# Minibinder designs against rubrerythrin

The target was rubrerythrin from Gammaproteobacteria.

Target sequence: MNAETDQTIATVGELLAHALELELESAERYRELADTMQVHNNPDVASLFHRLASYGDAHAREVKQRAAGLELPTIAPWDFKWTCPDAPESACAEDTHYLMNRCQALQLALHNETRGQLFYAGVAESAPDPDVRFIAAEMAAEEEQHVAMLQEWLAREQCRAEEPPEDLDPPNVSE

Starting binder sequence: GPPPGYTPALQIEDALTQFDNEMARLARKYAVYLESLEPGGPEWQAAEVKYQEVRAEIRARLEARLRRILAQ

Structure prediction before any mutation:
């Protein structure tokens, strides 16, 4: 069977297994970015990334609750069905540029949350099982709220490429 | 270009840290996946081959990034 033609998530268990890993990996990456921002003496942005990590942890707990009583498939690390929207295979916009200021950190977070939203929206559009489509649509809507929140933060910071000096008071991030 | 103050030395440090983190995540997921497989069986052996391929891809991305930093 040609592997590149089967990107479909067929069952609720498969969706939840992908969702759980997506949320856990997102939280891990935000904590790593927080650590980097701390090393670069940028504690306000580090605090923002910690909040985003906590949000991902909360979502992972909700996915585990939905998965209670289900037998989730064990998926190989390389078989997770998410991709970067703007790059072929493993190359993502974030892979070579490390953001140092608040605006660049917000842009990275927006990119990451948009990838999550697009993953769920794609499943909601294409999955054969209507229960899978419905749950994925709910998850896509939650990710849209994160995307919108980050867009509002960017607007409040008046972020544009290479804009000095920058406002140092980040907006509060709420769950 | 990279932001002001993001020197090549800091870029290299971040690249190495990201590489270490990515490898650790892969290793953790791989260890969990192997627990679902028959040790030494065909799926287990195929998983080992694929794991080494993915590790090689991660190394190649680091190498490409380091080349770009050093070319600045």
């Amino acid at each position: 069977m040609n592997a590149e033609t089967d990107q479909t998530i067929a069952t609720v268990g498969e969706l939840l297994a992908h969702a759980l890993e997506l949320e856990l990996e997102s939280a891990e990456r935000y904590r790593e970015l927080a650590d980097t921002m701390q090393v670069h003496n940028n504690p306000d942005v580090a605090s923002l990334f910690h909040r985003l990590a906590s949000y991902g942890d909360a979502h992972a707990r909700e996915v585990k609750q939905r998965a209670a009583g289900l037998e989730l498939p064990t998926i190989a690390p390389w078989d997770f069905k998410w991709t970067c929207p703007d790059a072929p295979e493993s190359a993502c916009a974030e892979d070579t540029h490390y953001l140092m200021n608040r605006c660049q950190a917000l842009q990275l977070a927006l990119h990451n949350e948009t990838r999550g939203q697009l993953f769920y929206a794609g499943v909601a559009e294409s999955a054969p099982d209507p229960d899978v489509r419905f749950i994925a649509a709910e998850m896509a809507a939650e990710e849209e709220q994160h995307v919108a929140m980050l867009q509002e933060w960017l607007a409040r910071e008046q972020c544009r490429a290479e804009e000095p000096p920058e406002d140092l008071d980040p907006p509060n991030v709420s769950e | 270009g990279p932001p002001p103050g993001y020197t090549p030395a800091l870029q290299i440090e971040d690249a190495l840290t990201q590489f270490d983190n990515e490898m650790a995540r892969l290793a953790r997921k791989y260890a969990v996946y192997l627990e679902s497989l028959e040790p030494g069986g065909p799926e287990w052996q195929a998983a080992e081959v694929k794991y080494q391929e993915v590790r090689a891809e991660i190394r190649a991305r680091l190498e490409a990034r380091l080349r770009r930093i050093l070319a600045q």

All structures and binding changes here were predicted by computer, and none was measured at the bench.

1. With L10F, R25M and K29S, computed binding went down sharply, and no reliable complex emerged. In the starting design, which remained the parent, binder Leu10 touched target His40, while Arg25 and Lys29, also on the first helix, formed salt bridges with target Glu32 and Glu25. Removing positive charge opposite these acidic residues may explain the drop.

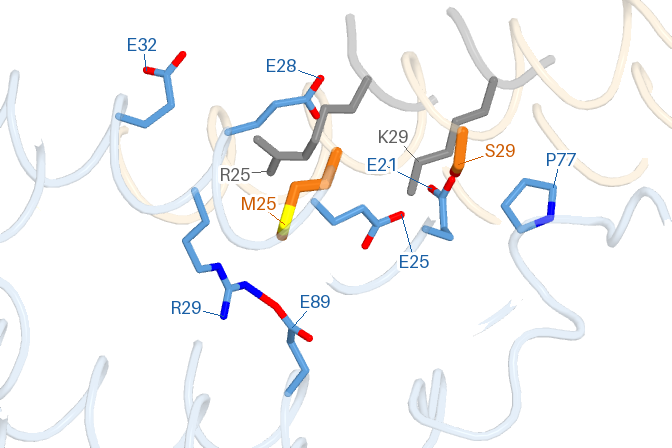
R25M and K29S near target Glu25 and Glu32, with old side chains gray, new ones orange and target residues blue. Dashes in these pictures mark polar contacts in a single prediction; the description keeps to bonds found in a majority of the models.

2. S36Q, A47I and R65H left predicted affinity about level, and the parent stayed. Binder Gln36 and Ile47 still met target Thr74 and Trp78, respectively, suggesting room for larger side chains. His65, on the binder's second helix, lost arginine's hydrogen bond to the target Thr96 backbone at no evident net cost.

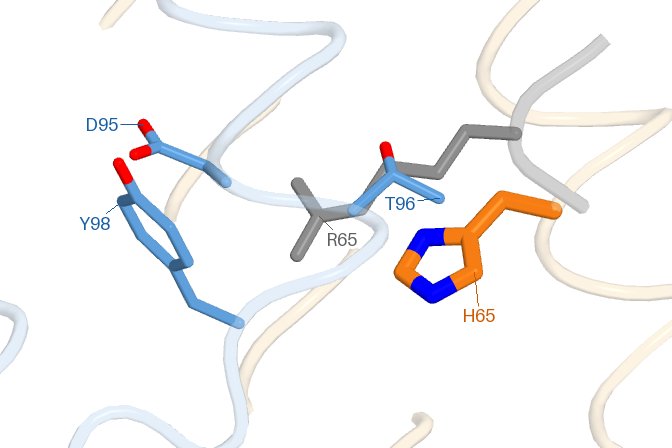
R65H with target Asp95, Thr96 and Tyr98.

3. For L10Y, Q18R and N21K, predicted affinity was lower, so they were dropped. Binder Arg18 traded a hydrogen bond to target Tyr98 for a salt bridge with Glu32, Lys21 paired with target Glu28, and Tyr10 moved from target His40 to Val39. Binder Arg25 and Arg28 lost their bridges to those same glutamates, so the new charges seemingly just displaced existing partners. Binder Asp14 also lost its hydrogen bond to target His40.

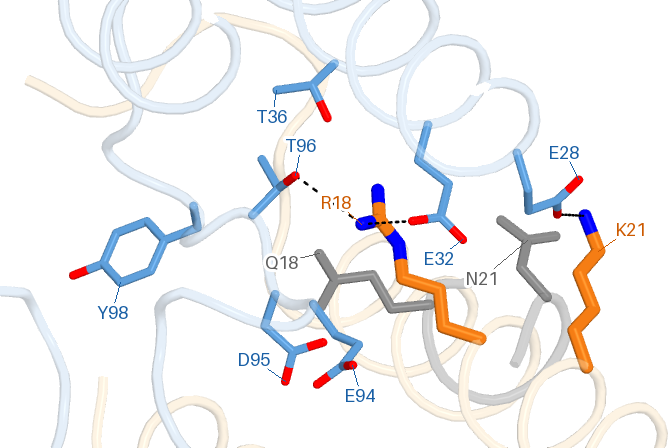
Q18R and N21K with target Glu28, Glu32 and Tyr98.

4. N21F, L26F and R61N made little difference to computed binding and were not kept. Binder Phe21 lay against target Glu32 as asparagine had, and Phe26 extended from target Pro77 to Trp78. Binder position 61 was peripheral before and after. The added aromatic contact may have been offset as binder Arg28 left target Glu21 and binder Tyr51 left target Trp78.

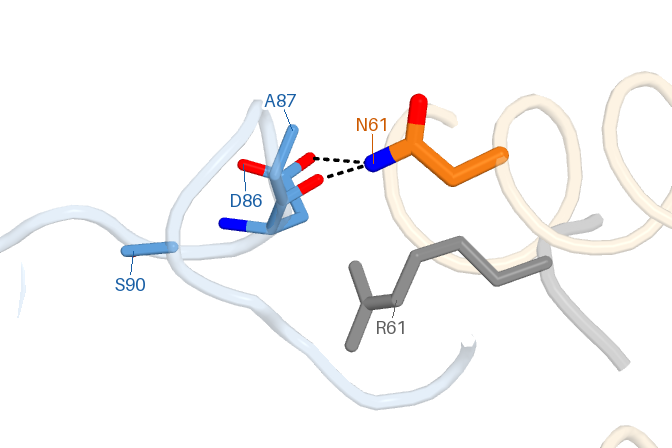
R61N with target Asp86, Ala87 and Ser90.

5. With N21H, E22D and I58K, predicted affinity rose, and this design became the parent. Binder His21 kept the contact with target Glu32. Positions 22 and 58, previously unengaged, formed salt bridges: binder Asp22 with target Arg29, and binder Lys58 with Glu89 in a target loop. Added charge pairing probably helped, though no swap was tested alone.

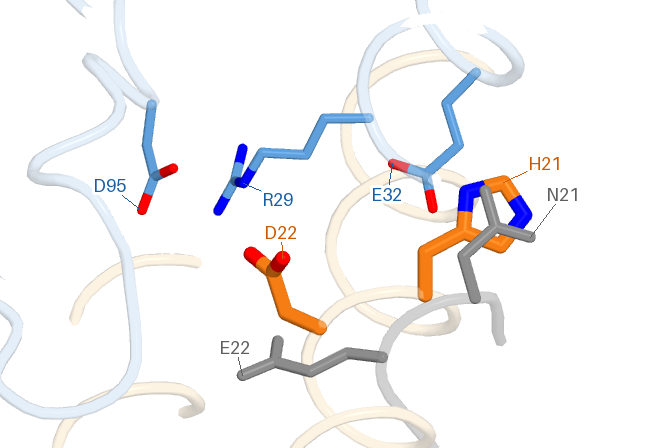
N21H and E22D with target Arg29, Glu32 and Asp95.

6. Q18V, Y33R and Y51E were strongly disfavored by the calculation, which found no dependable pose, and were discarded. Binder Gln18 had been marginal, but Tyr33 had covered the target loop and helix from Thr74 to Trp78, and Tyr51 had rested on target Trp78. Charged side chains probably suited this largely nonpolar patch poorly.

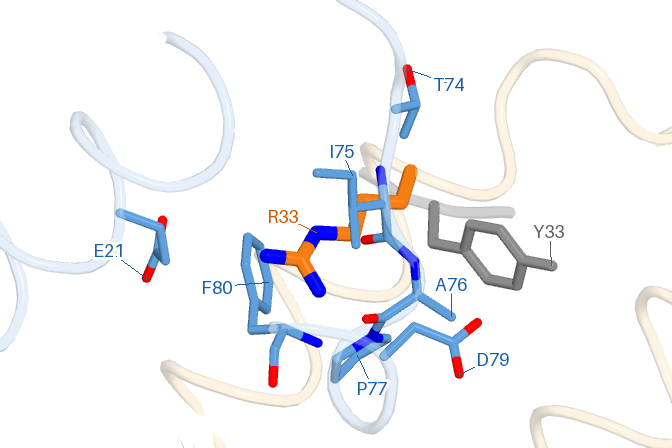
Y33R laid onto the parent's pose, with target Thr74, Ile75, Ala76 and Pro77.

7. After D22E and R61A, computed binding went down, and the parent was retained. Binder Glu22 kept aspartate's charge but not its salt bridge to target Arg29, perhaps because of its extra length. Binder Ala61 could not supply arginine's hydrogen bond to the target Asp86 backbone. Either loss could have mattered.

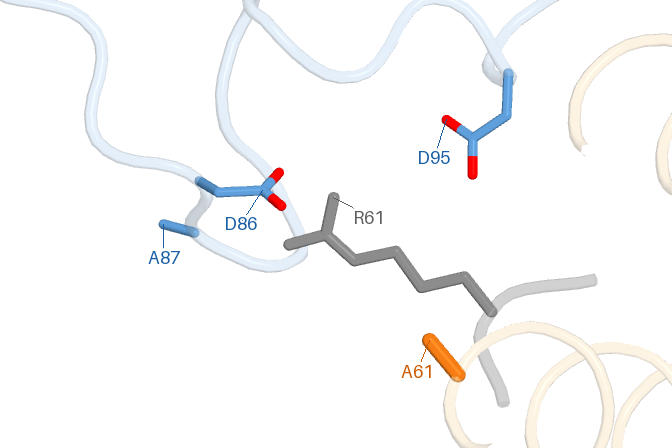
R61A with target Asp86, Ala87 and Asp95.

8. P3I, R28S and Y33S were predicted to impair binding severely, leaving no trustworthy pose, and were set aside. In the parent, Pro3 in the binder's N-terminal loop touched target Tyr98 and Asn101, and binder Arg28 bridged target Glu21 and Glu28. Serine could plausibly replace neither that charge nor the broad ring of binder Tyr33 against the target's Thr74–Trp78 stretch.

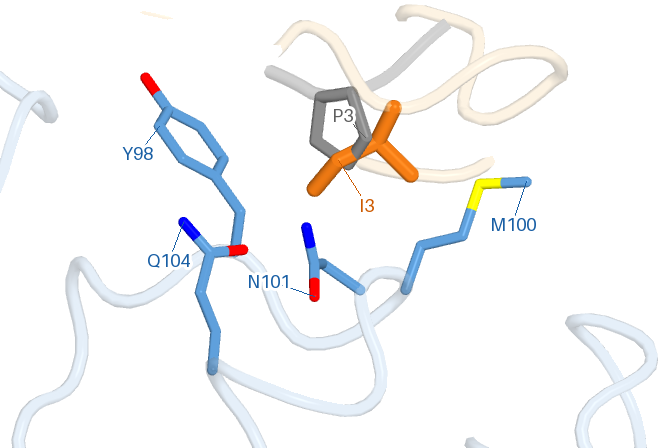
P3I laid onto the parent's pose, with target Tyr98, Met100 and Asn101.

9. With R25Y and R65K, predicted affinity fell steeply, and the parent stood. Binder Tyr25 hydrogen-bonded to target Glu25 but gave up arginine's salt bridges to target Glu28 and Glu32. Binder Lys65 lost a hydrogen bond to the target Asp95 backbone. Since design 2 had tolerated losing Arg65, the charge at position 25 was the likelier cause.

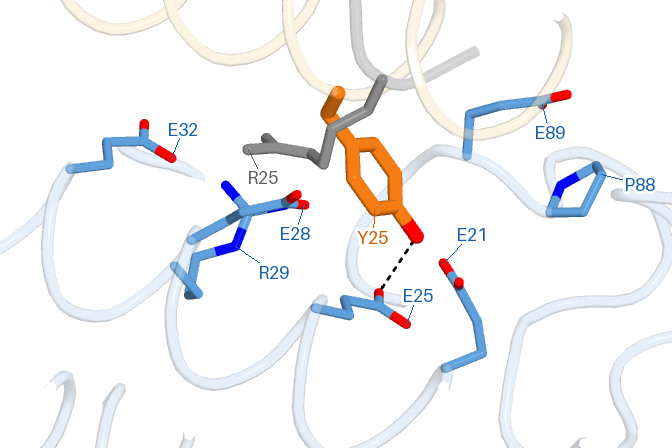
R25Y with target Glu25, Glu28, Glu32 and Glu89.

10. P2I, L10M and D20R were predicted to improve binding and were carried into a new parent. Binder Ile2 sat against target Tyr98 as proline had, Met10 only grazed target His40 as leucine had, and position 20 stayed clear of the target. Binder Asp14 settled closer against target His40, but the contacts did not clearly explain the gain.

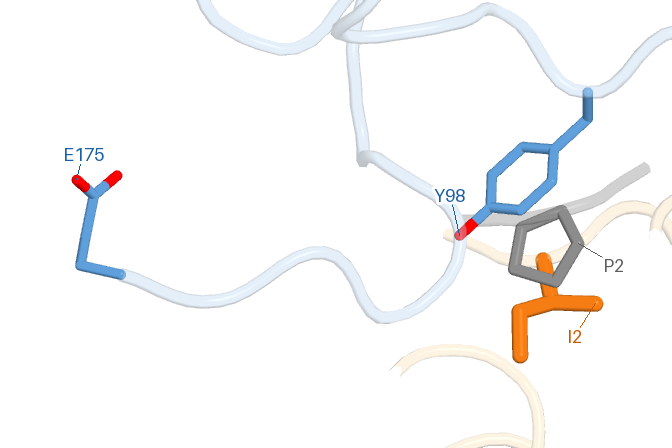
P2I with target Tyr98 and Glu175.

11. For D14L, K50R and A64V, predicted affinity was much lower, and none was kept. Binder Leu14, unable to make aspartate's hydrogen bond to target His40, leaned on target Tyr98 instead. Binder Arg50 preserved lysine's contact with target Trp78, and Val64 hardly reached the target. The missing polar link was the likeliest cause, although binder Tyr6 picked up a hydrogen bond to His40.

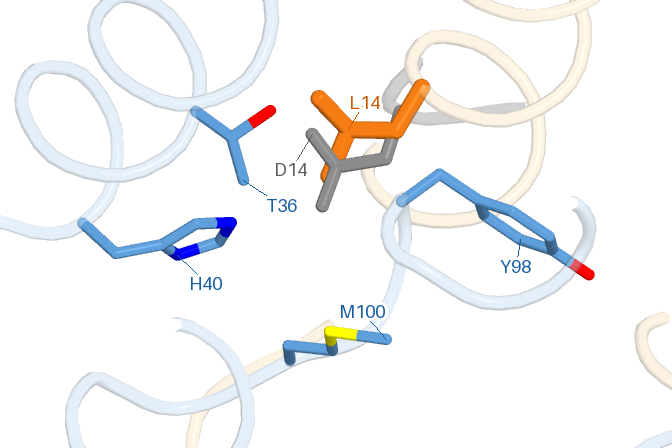
D14L with target His40, Tyr98 and Met100.

12. M10R, Q11N and R68W were disfavored by the calculation, leaving the parent in place. Binder Arg10 pressed closer to target His40 than methionine had, while previously unengaged positions 11 and 68 met target Leu99, the latter only faintly. Binder Asp14 lost its packing against target His40, so Arg10 may have crowded it.

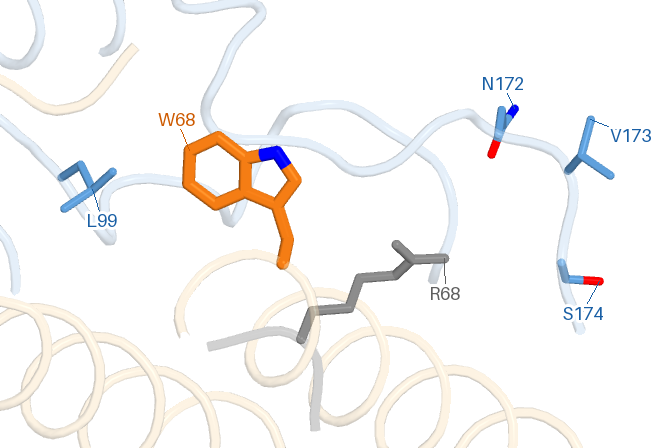
R68W with target Leu99, Asn172 and Val173.

13. With I2Q, P3H and R61F, computed binding went down, and the design was dropped. Binder Gln2 and His3 both lost touch with target Tyr98, whose ring probably suited the nonpolar isoleucine and proline better. Binder Phe61 made no lasting contact, where arginine had merely brushed target Ser90.

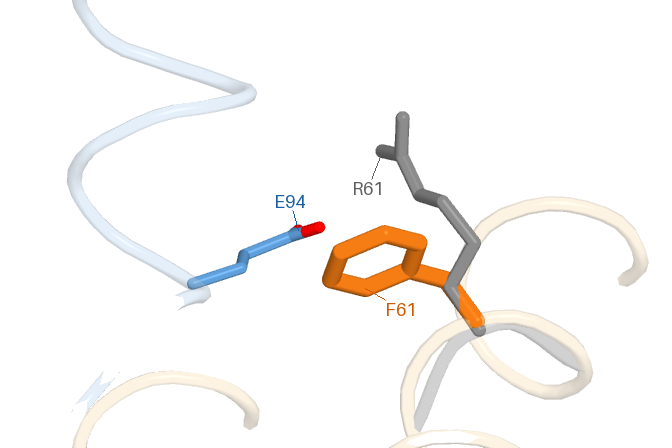
R61F near target Glu94, with the old binder laid onto the new pose.

14. G1E, L26Y and Y30V made predicted affinity fall a long way and were not adopted. Binder Glu1 lost glycine's faint contacts with target Tyr98 and Asp169, and Tyr26 gained one with target Pro77. The smaller binder Val30 kept target Trp78 but, unlike tyrosine, missed Pro77. The binder also shifted, separating its Asp14 from target His40, which may have contributed.

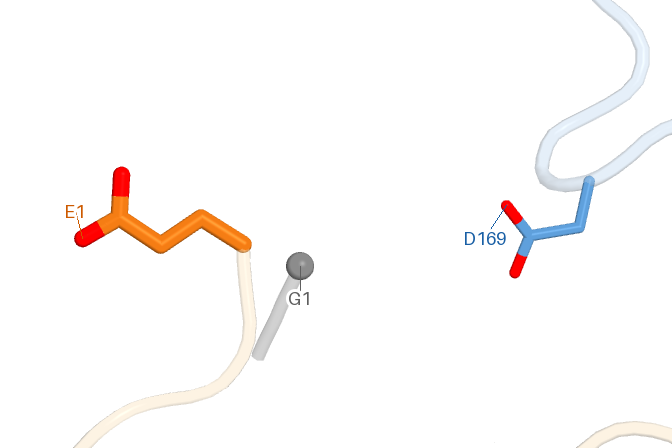
G1E with target Asp169.

15. Q45R and E57K were favored by the calculation, and the design became the parent. Neither second-helix position had held a steady contact, and afterward only binder Lys57 came near the target, at Asp86. Neighboring binder Lys58 gained a salt bridge with that aspartate. Replacing negative with positive charge beside this acidic loop may have eased its approach.

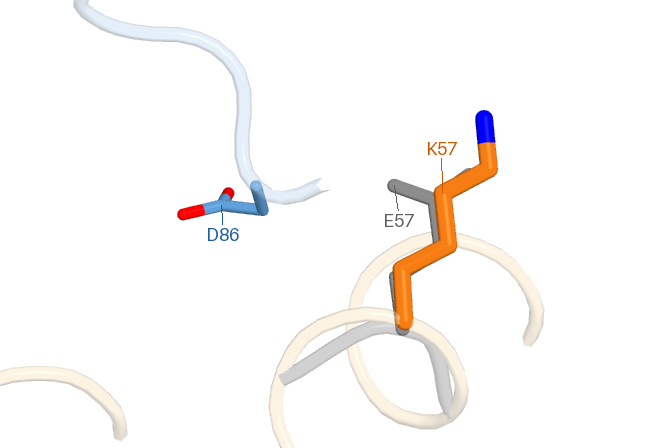
E57K near target Asp86, with the old binder laid onto the new pose.

16. With I2R, P3R and Q18N, predicted affinity was lower, so the parent was unchanged. Binder Arg2 and Arg3 both left target Tyr98, and Arg3 only skimmed target Met100, where proline had packed. Binder Asn18 moved from the periphery onto target Tyr98 without making up the difference. As in design 13, a polar N-terminus seemed a poor match.

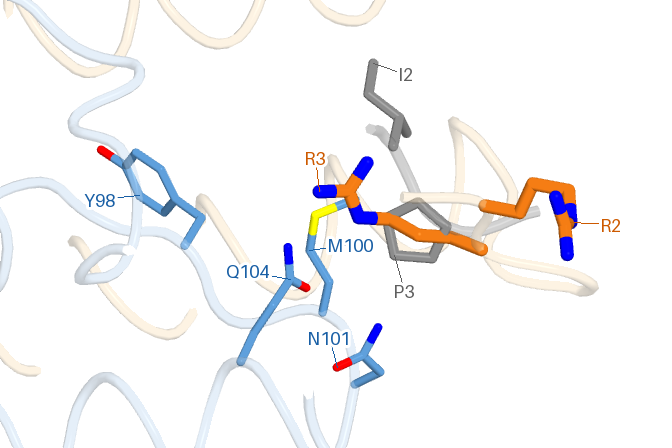
I2R and P3R with target Tyr98, Met100 and Asn101.

17. Y6F and K29L were predicted to impair binding greatly and were discarded. Binder Leu29 retained lysine's packing against target Glu21, Pro77 and Phe80 but lost the salt bridge to target Glu25, suggesting that bulk alone was not enough. Binder Phe6, lacking tyrosine's hydroxyl, moved from target Tyr98 and Met100 to His40 and Leu99. Binder Asp14 again lost its hydrogen bond to target His40.

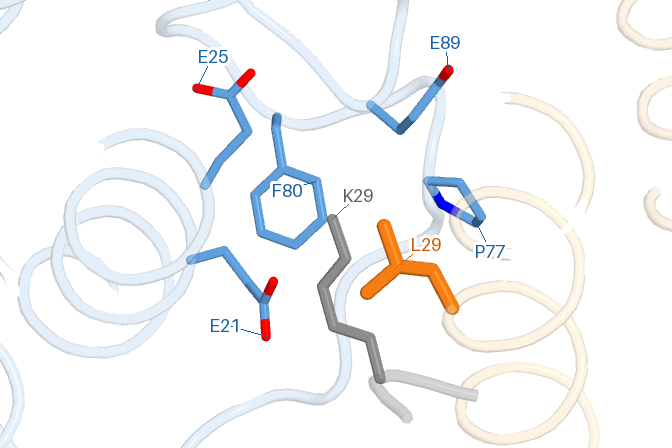
K29L with target Glu21, Glu25, Pro77 and Phe80.

Design 15 was the best overall, with a confidently modelled interface and much higher predicted affinity than the start. It carried P2I, L10M, D20R, N21H, E22D, Q45R, E57K and I58K.

Final binder sequence: GIPPGYTPAMQIEDALTQFRHDMARLARKYAVYLESLEPGGPEWRAAEVKYQEVRAKKRARLEARLRRILAQ

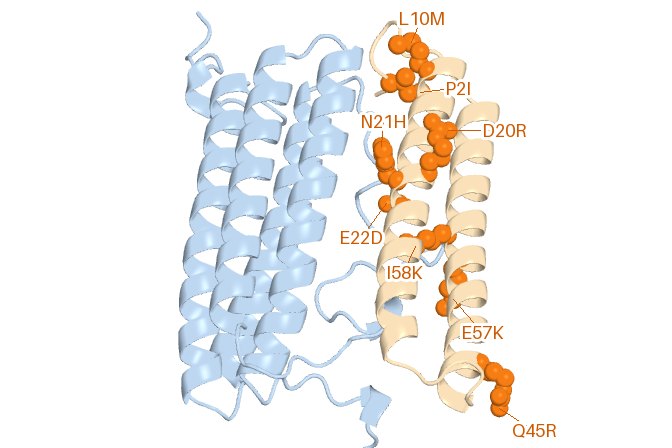
The final complex, with the target pale blue, the binder pale orange and side chains changed from the start as orange spheres.

Because swaps came in groups, the preferences at single positions are inferences. The predictions favored long, positive side chains at binder positions 25, 28 and 29, facing target Glu21, Glu25, Glu28 and Glu32. They also favored aromatic binder residues, Tyr30, Tyr33 and Tyr51, around the target patch ending in Pro77 and Trp78. At the N-terminal end, they favored binder Ile2, Pro3 and Tyr6 against target Tyr98 and Met100, with binder Asp14 hydrogen-bonded to target His40.

Along the second helix, the predictions favored positive charge toward the target's acidic loop. In the final model, binder Lys58 paired with target Asp86, and binder Arg61 and Arg68 with target Asp95, although Arg61 and Arg65 had been replaceable early on. Binder Asp22 was less certain, since it ended without its salt bridge and near the like-charged target Glu94.

The calculation disfavored designs that neutralized binder positions 25, 28 or 29, replaced those tyrosines or Asp14, made positions 2 and 3 polar, or added positive charges that competed for glutamates already paired.